The target was a lipocalin-like protein from an unclassified Marinobacter.

Target sequence: MTKFIFALTATLLLTACGSSNIEPFLGTWIEVKDNGYEQMTLTVTKDSSDKVNMLHDRIITKTNVTFLVSDEKLVDLRNDQTKFELDGDYLVTVDADPTRYQKK

Starting minibinder sequence: SIIDILKDIVRELEEQDDLPPEDQYLEILDIIEDVLVGFRHKDRRELRRLQRRLDRIEREITGNDPRARRFRRIVRRLQRIVRRLIRQL

Predicted complex (target, then binder):
Amino acid sequence: MTKFIFALTATLLLTACGSSNIEPFLGTWIEVKDNGYEQMTLTVTKDSSDKVNMLHDRIITKTNVTFLVSDEKLVDLRNDQTKFELDGDYLVTVDADPTRYQKK
Amino acid sequence: SIIDILKDIVRELEEQDDLPPEDQYLEILDIIEDVLVGFRHKDRRELRRLQRRLDRIEREITGNDPRARRFRRIVRRLQRIVRRLIRQL
Repeated sequence: MTKFIFALTATLLLTACGSSNIEPFLGTWIEVKDNGYEQMTLTVTKDSSDKVNMLHDRIITKTNVTFLVSDEKLVDLRNDQTKFELDGDYLVTVDADPTRYQKK
Repeated sequence: SIIDILKDIVRELEEQDDLPPEDQYLEILDIIEDVLVGFRHKDRRELRRLQRRLDRIEREITGNDPRARRFRRIVRRLQRIVRRLIRQL
């Protein structure tokens, strides 16, 4: 009796750790390009309950940046600027020349 | 090869004691990658677009401290490379 209750409690705690709003960001995102050129890939992985790591995988460079997740936005921890936001099924850069990414 | 030339610029950027502002640094890395792609596909129009972005970044570099001067030299080297690549197409 007691063993089953304890195991159930531990299981619930483990699943609760994965219930943060980071989940929509996790995975592999492919750049939306209309010109048929090489697409950039963003690989987003969990860092903590409210942070993600993003790998910009390019031909010459690989850049990894950690973001705070807040209200469907990715916020740069170094300057508190929003760099990405969700727009439906797309991840979109927040800058003067926006780029759209679609989840693989 | 063009890849080696562009890798040398990336290495020079990474070896600075004081990096340029992060947004400018990341934009230069993006341009470097896009120059390679544009050249591979013989896309003169894209290379000219990237040239205009580099010209804007160069104008946005302010100050005459050693960090600003070094970053400006790196951007100007990249500008020269892009001009050369355009002529080769």

All structures and changes in binding described here were computed, and none was measured at the bench.

The first design changed valine 37 to serine, a mutation that seemed to hurt predicted binding. Val37, in the binder's second helix, had rested against Tyr37 and Glu38 in a target loop. With serine there, the model could not place the binder reliably. Serine is smaller and more polar than valine, so it probably covered this patch poorly, though no dependable structure was available to check. The starting sequence remained the template, the best design so far.

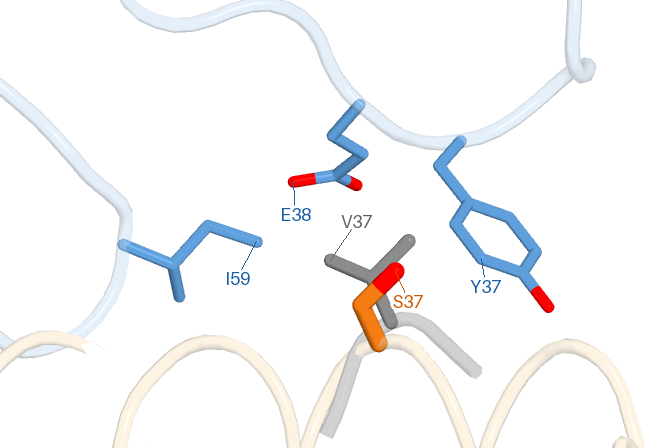
Valine 37 to serine near target Tyr37, Glu38 and Ile59, with the old side chain in gray, the new one in orange and target residues in blue. Only one of the repeated predictions is pictured each time, with dashes for its possible hydrogen bonds; the description keeps to bonds found in a majority of the models.

The binder bearing glutamate 33 to tyrosine far outperformed the template in the prediction. Glu33, also in helix 2, had lain against target Arg58, Ile59 and Ile60, with hydrogen bonds to the backbone from Ile59 to Thr61 and to the Thr61 side chain. Tyr33 gave up those bonds for new ones to the backbone of target Glu38 and Met40, and it packed against Met40, Arg58 and Ile59. A neutral ring may have suited this partly hydrophobic site better than a carboxylate, which is costly to strip of water. Elsewhere, binder Leu29 gained contact with target Arg58, while binder Leu6 left target Ile60. This design became the template.

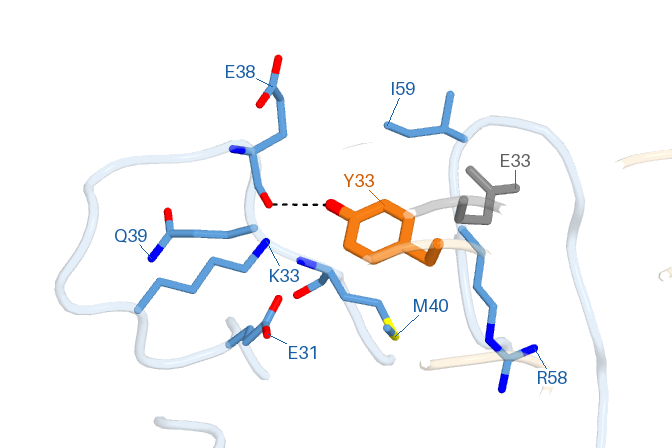
Glutamate 33 to tyrosine, shown with target Glu38, Met40, Arg58, Ile59 and their neighbors.

The binder was next modified by proline 20 to glutamate, and its predicted affinity rose. Pro20, in the loop between the first two helices, had had no consistent partner. Glu20 made a hydrogen bond to target Asn79 through its backbone, and binder Gln16, Pro21 and Asp23 gained backbone bonds to target Arg78, Gln81 and Asn79, respectively. Proline restricts the chain and lacks an amide hydrogen, so replacing it may have helped the loop settle against the target. Tyr33 lost its bond to target Met40. Glu20 was carried forward with Tyr33.

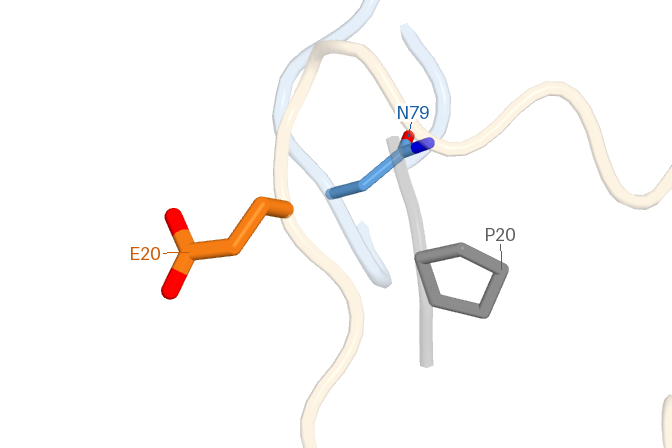
Proline 20 to glutamate beside target Asn79, with the old binder overlaid on the new pose.

According to the structural model, leucine 29 to tyrosine greatly decreased binding. Both the old and the new side chain at this helix 2 position leaned on target Arg58, so the larger ring won no new partner. Meanwhile, binder Glu14 lost a hydrogen bond to target Thr63, and binder Gln16 and Leu19 lost their contacts with target Arg78. The ring may have been too bulky for the space beside Arg58, although the local contacts did not show this. The template kept Leu29.

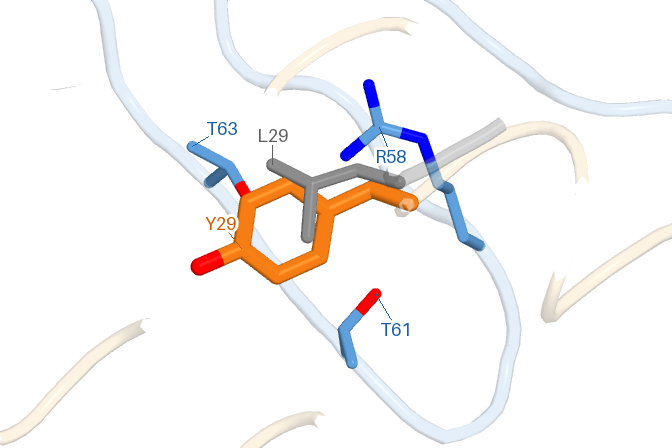
Leucine 29 to tyrosine, shown with target Arg58, Thr61 and Thr63.

With tyrosine 25 to glutamate, the binder was expected to bind much less avidly. Tyr25, early in helix 2, had hydrogen-bonded to target Asp76 and packed against both Asp76 and Arg78. Glu25 held no lasting contact, and the same contacts of binder Glu14, Gln16 and Leu19 disappeared again. The mutation removed a broad ring and a hydrogen-bond donor while placing a negative charge near an aspartate, any of which could have contributed. It was not kept.

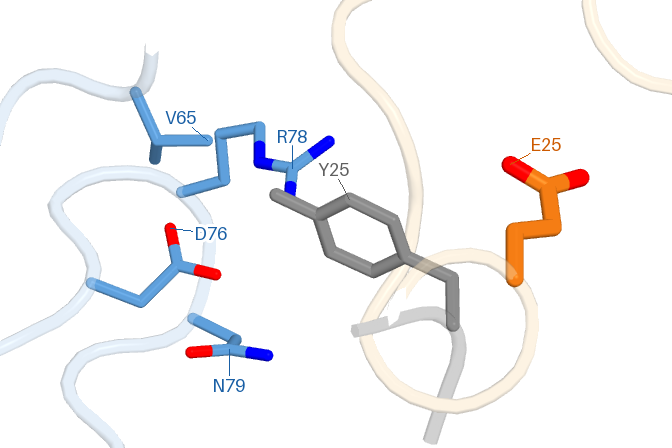
Tyrosine 25 to glutamate, shown with target Val65, Asp76, Arg78 and Asn79.

Changing leucine 26 to glutamine undermined the modelled interaction. Leu26, in helix 2, had packed against target Lys83, whereas Gln26 hydrogen-bonded to target Arg58 instead. Binder Glu14 switched from target Thr63 to Thr61, and Gln16 and Leu19 again left target Arg78. The new hydrogen bond apparently did not repay the loss of nonpolar packing, perhaps because an amide already bonds well to water. Leu26 stayed.

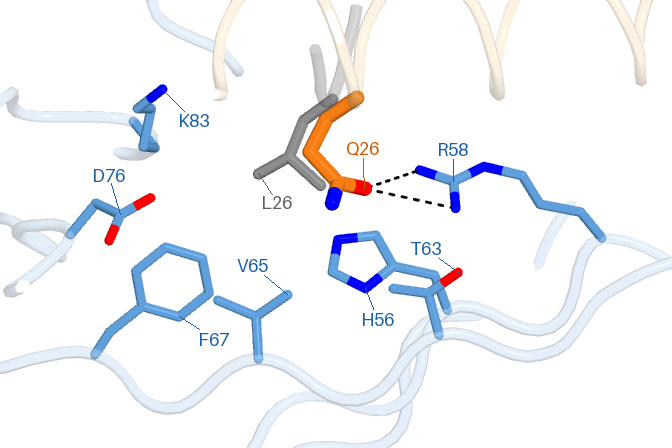
Leucine 26 to glutamine among target His56, Arg58, Thr63, Val65 and Lys83.

Valine 37 to serine, now made on the template carrying Glu20 and Tyr33, seemed to hurt predicted binding severely. Val37 had still been seated on target Tyr37 and Glu38, and without it the model again found no trustworthy arrangement of the complex. The gains elsewhere evidently could not make up for this small hydrophobic contact, and valine was retained.

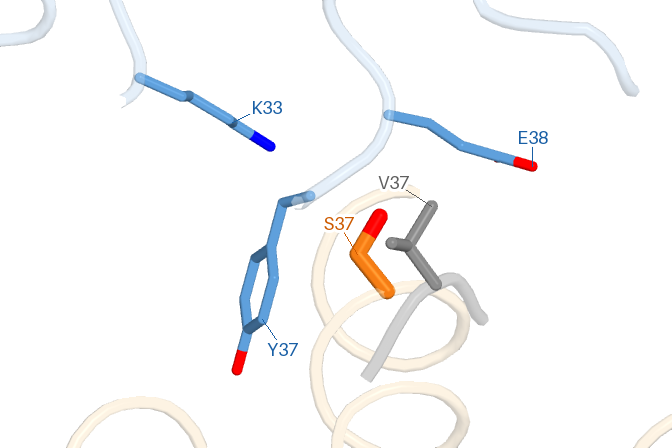
Valine 37 to serine, shown with target Lys33, Tyr37 and Glu38.

The binder bearing valine 75 to leucine performed about like the template in the prediction. Neither side chain at this position in the fourth helix made regular contact with the target. A conservative hydrophobic swap away from the interface had little means of affecting it, and the template was unchanged.

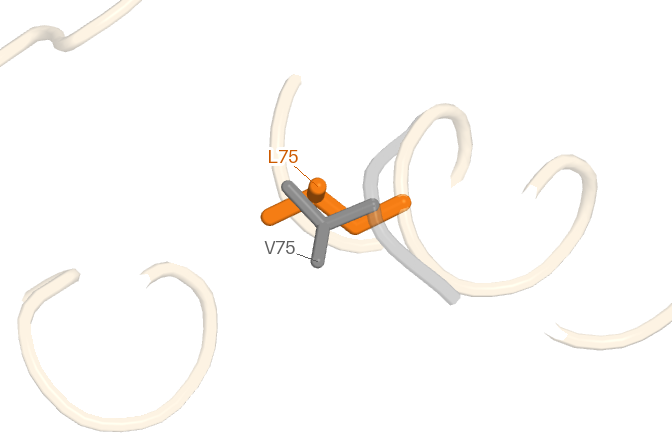
Valine 75 to leucine, with no target residue near enough to be drawn.

When the binder was modified by leucine 29 to glutamine, its computed affinity held roughly steady. Gln29 preserved the packing that leucine had made on target Arg58 and added hydrogen bonds to Arg58 and Thr63, while binder Val37 lost touch with target Glu38. This position thus tolerated a flexible polar side chain of about leucine's size, which suggested that bulk or rigidity had been the difficulty with tyrosine. The extra bonds brought no clear gain, so Leu29 stayed.

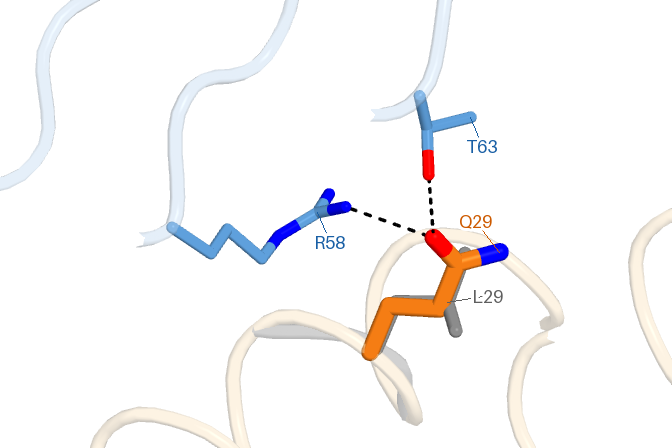
Leucine 29 to glutamine beside target Arg58 and Thr63.

In the structural model, glutamate 20 to aspartate decreased binding. Asp20 kept the loop's backbone hydrogen bond from this position to target Asn79, but binder Asp23 lost its own bond to Asn79, and binder Tyr25 no longer packed on target Asp76. Since aspartate also lacks proline's ring and carries a negative charge, those features alone could not explain glutamate's advantage. The shorter side chain may have favored a different loop shape. Glu20 was retained.

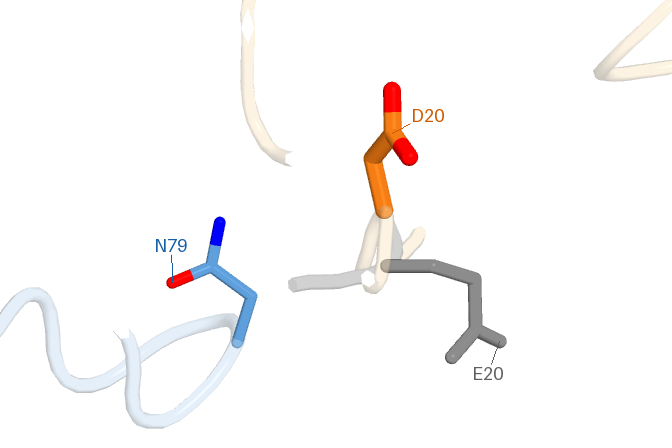
Glutamate 20 to aspartate beside target Asn79.

With tyrosine 33 to glutamine, the binder was predicted to bind more avidly. Tyr33 had contacted target Glu38, Met40, Arg58 and Ile59, with a hydrogen bond to the Glu38 backbone. Gln33 kept the packing on the last three and bonded to the backbone of Ile59 and Ile60, as the original glutamate had. An aromatic ring was therefore not required. Glutamine probably combined glutamate's reach toward that backbone with tyrosine's lack of charge.

In the binder's loop, Pro21 gained contacts with target Arg78 and Asn79, and Asp23 with target Gln81. The contacts of binder Glu14, Gln16 and Leu19 were lost here too, which made their loss a doubtful explanation for the earlier setbacks. The new template carried Glu20 and Gln33.

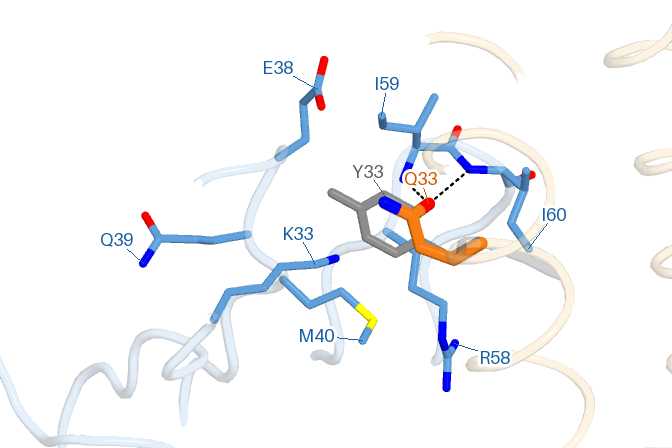
Tyrosine 33 to glutamine, shown with target Glu38, Met40, Arg58, Ile59 and Ile60.

Leucine 26 to glutamine, repeated on this template, again weakened the predicted interaction. Gln26 traded leucine's contact with target Lys83 for packing on His56 and hydrogen bonds to Arg58 and Thr63. Farther off, binder Lys7 and Ile32 left target Ile60, and binder Arg53 lost a salt bridge to target Asp95. The added polar contacts may have come at the price of a poorer fit across the rest of the surface. Leucine was kept.

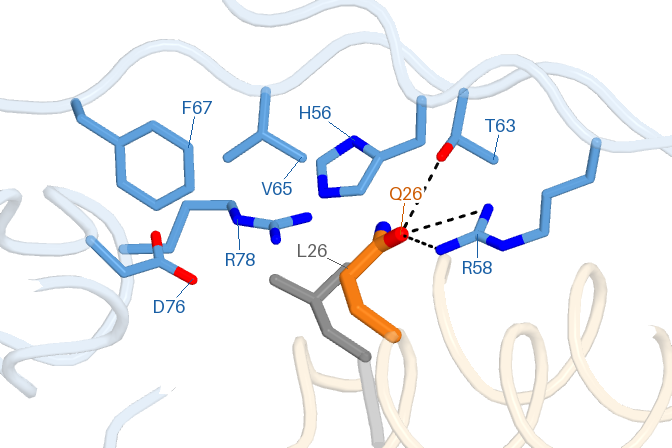
Leucine 26 to glutamine, shown with target His56, Arg58, Thr63 and nearby residues.

The leucine 29 to tyrosine change, also retried alongside Gln33, seemed to hurt modelled binding. Where leucine had touched only target Arg58, the ring now reached Thr61 and Thr63 as well. However, binder Leu26 moved from target Lys83 to Thr63, binder Pro21 lost its bond to target Asn79, and binder Lys7 left target Ile60. Making room for the ring plausibly displaced other parts of the binder, and the mutation was dropped.

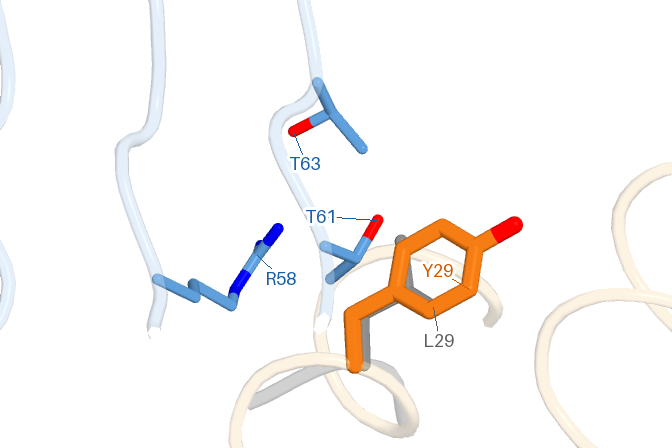
Leucine 29 to tyrosine near target Arg58, Thr61 and Thr63.

The binder bearing lysine 7 to tryptophan fell far below the template in predicted binding. Lys7, in the first helix, had lain against target Ile60, and Trp7 did the same. Pairing tryptophan with isoleucine looked reasonable locally, but in the binder's loop Pro21 lost its bond to target Asn79, and Asp23 lost its contacts with target Gln81 and Lys83. The large indole may have tilted the binder, a cost that a new salt bridge from binder Arg40 to target Glu38 did not offset. Lys7 remained.

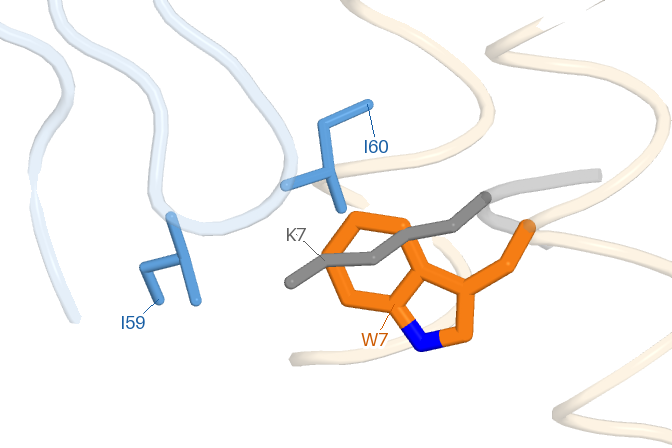
Lysine 7 to tryptophan beside target Ile59 and Ile60.

Modifying the binder by proline 21 to tyrosine lowered its computed affinity. Pro21 had packed on target Arg78 and made a backbone hydrogen bond to Asn79, whereas Tyr21 found no stable partner. Binder Leu19 and Glu22 took over the contact with Arg78, but binder Asp23 lost its bond to target Lys83. Unlike the proline originally next to it, Pro21 appeared to hold the loop in a useful shape, and it was kept.

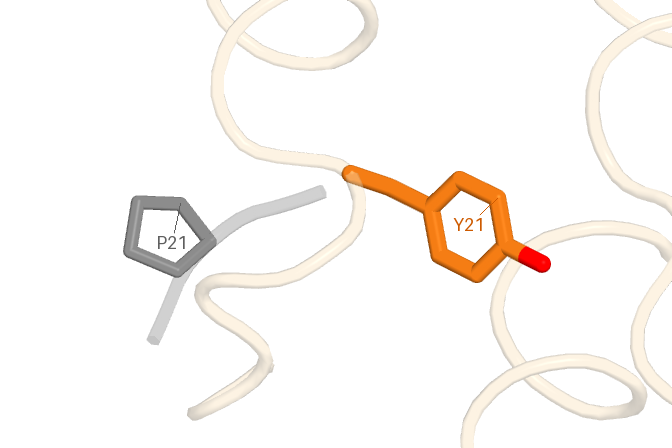
Proline 21 to tyrosine, with the old binder overlaid on the new pose and no target residue close enough to show.

According to the model, isoleucine 3 to serine left binding essentially unaffected. Ile3, near the start of helix 1, had only grazed target Ile59, and Ser3 only grazed Ile60. Binder Leu36 lost its contact with target Ile60 at no evident cost. Position 3 seemed too peripheral for its hydrophobicity to matter much, and the template stood.

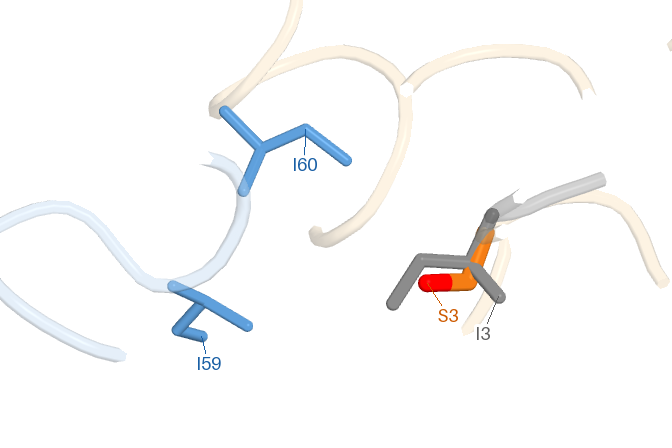
Isoleucine 3 to serine near target Ile59 and Ile60.

With arginine 56 to methionine, the binder was expected to bind much as before. Arg56, in the third helix, had rested on target Ala96, which Met56 only brushed. The arginine had formed no salt bridge with the target, so removing its charge probably sacrificed little. Small shifts elsewhere, including binder Leu26 moving from target Lys83 to His56, had no clear net effect. The mutation was not adopted.

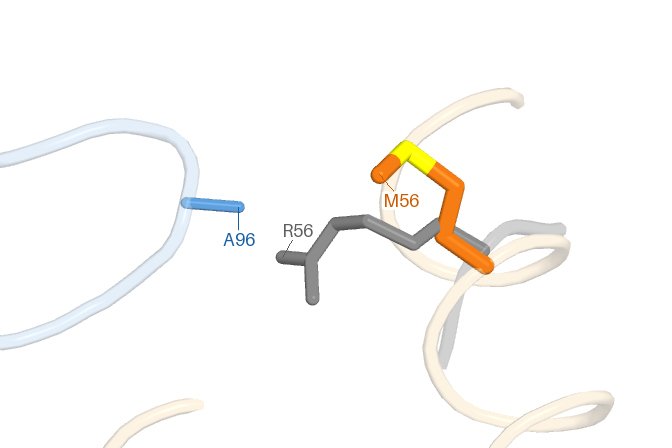
Arginine 56 to methionine beside target Ala96.

The best design overall carried two mutations, proline 20 to glutamate and glutamate 33 to glutamine. It was predicted to bind far better than the starting binder, with a confidently modelled interface.

Final sequence: SIIDILKDIVRELEEQDDLEPEDQYLEILDIIQDVLVGFRHKDRRELRRLQRRLDRIEREITGNDPRARRFRRIVRRLQRIVRRLIRQL

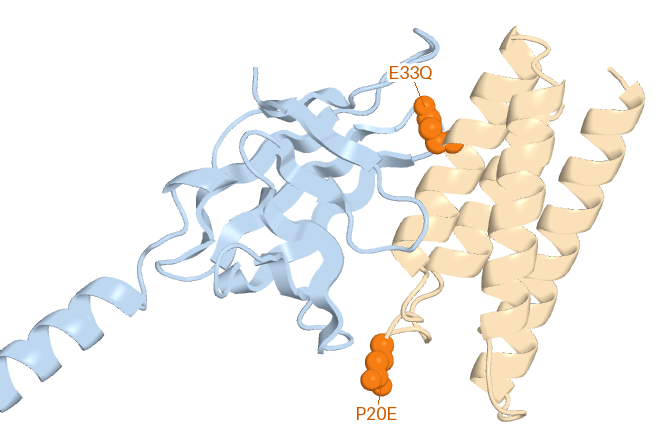
The final complex, with the target in pale blue, the binder in pale orange and the side chains that differ from the start as orange spheres.

Taken together, the predictions favored an interface built on the binder's second helix and the loop before it. Position 33 did best with a neutral side chain able to pack on target Met40, Arg58 and Ile59 and hydrogen-bond to the backbone of Ile59 and Ile60. Position 37 called for a hydrophobic residue such as valine against target Tyr37 and Glu38, position 26 for leucine against target Lys83, and position 29 for a medium-sized leucine or glutamine beside target Arg58. The loop facing target Arg78 and Asn79 fared best with Glu20 followed by Pro21. Tyrosine was strongly preferred to glutamate at position 25, although it was not among the final contacts. Salt bridges also featured in the final model, from binder Asp30 and Asp34 to target Arg58 and Lys33, and from binder Arg49 and Arg53 to the target's Asp95 to Asp97 loop, but none was tested by mutating those residues.

The predictions argued against large aromatic residues at binder positions 7, 21 and 29, acidic residues at 25 and 33, serine at 37, glutamine at 26, and proline or aspartate at 20. The substitutions tried at 3, 56 and 75 made little difference. Extra contacts at a single residue were a poor guide, and the predictions generally favored side chains that fitted their site while leaving both the helix and the loop seated on the target.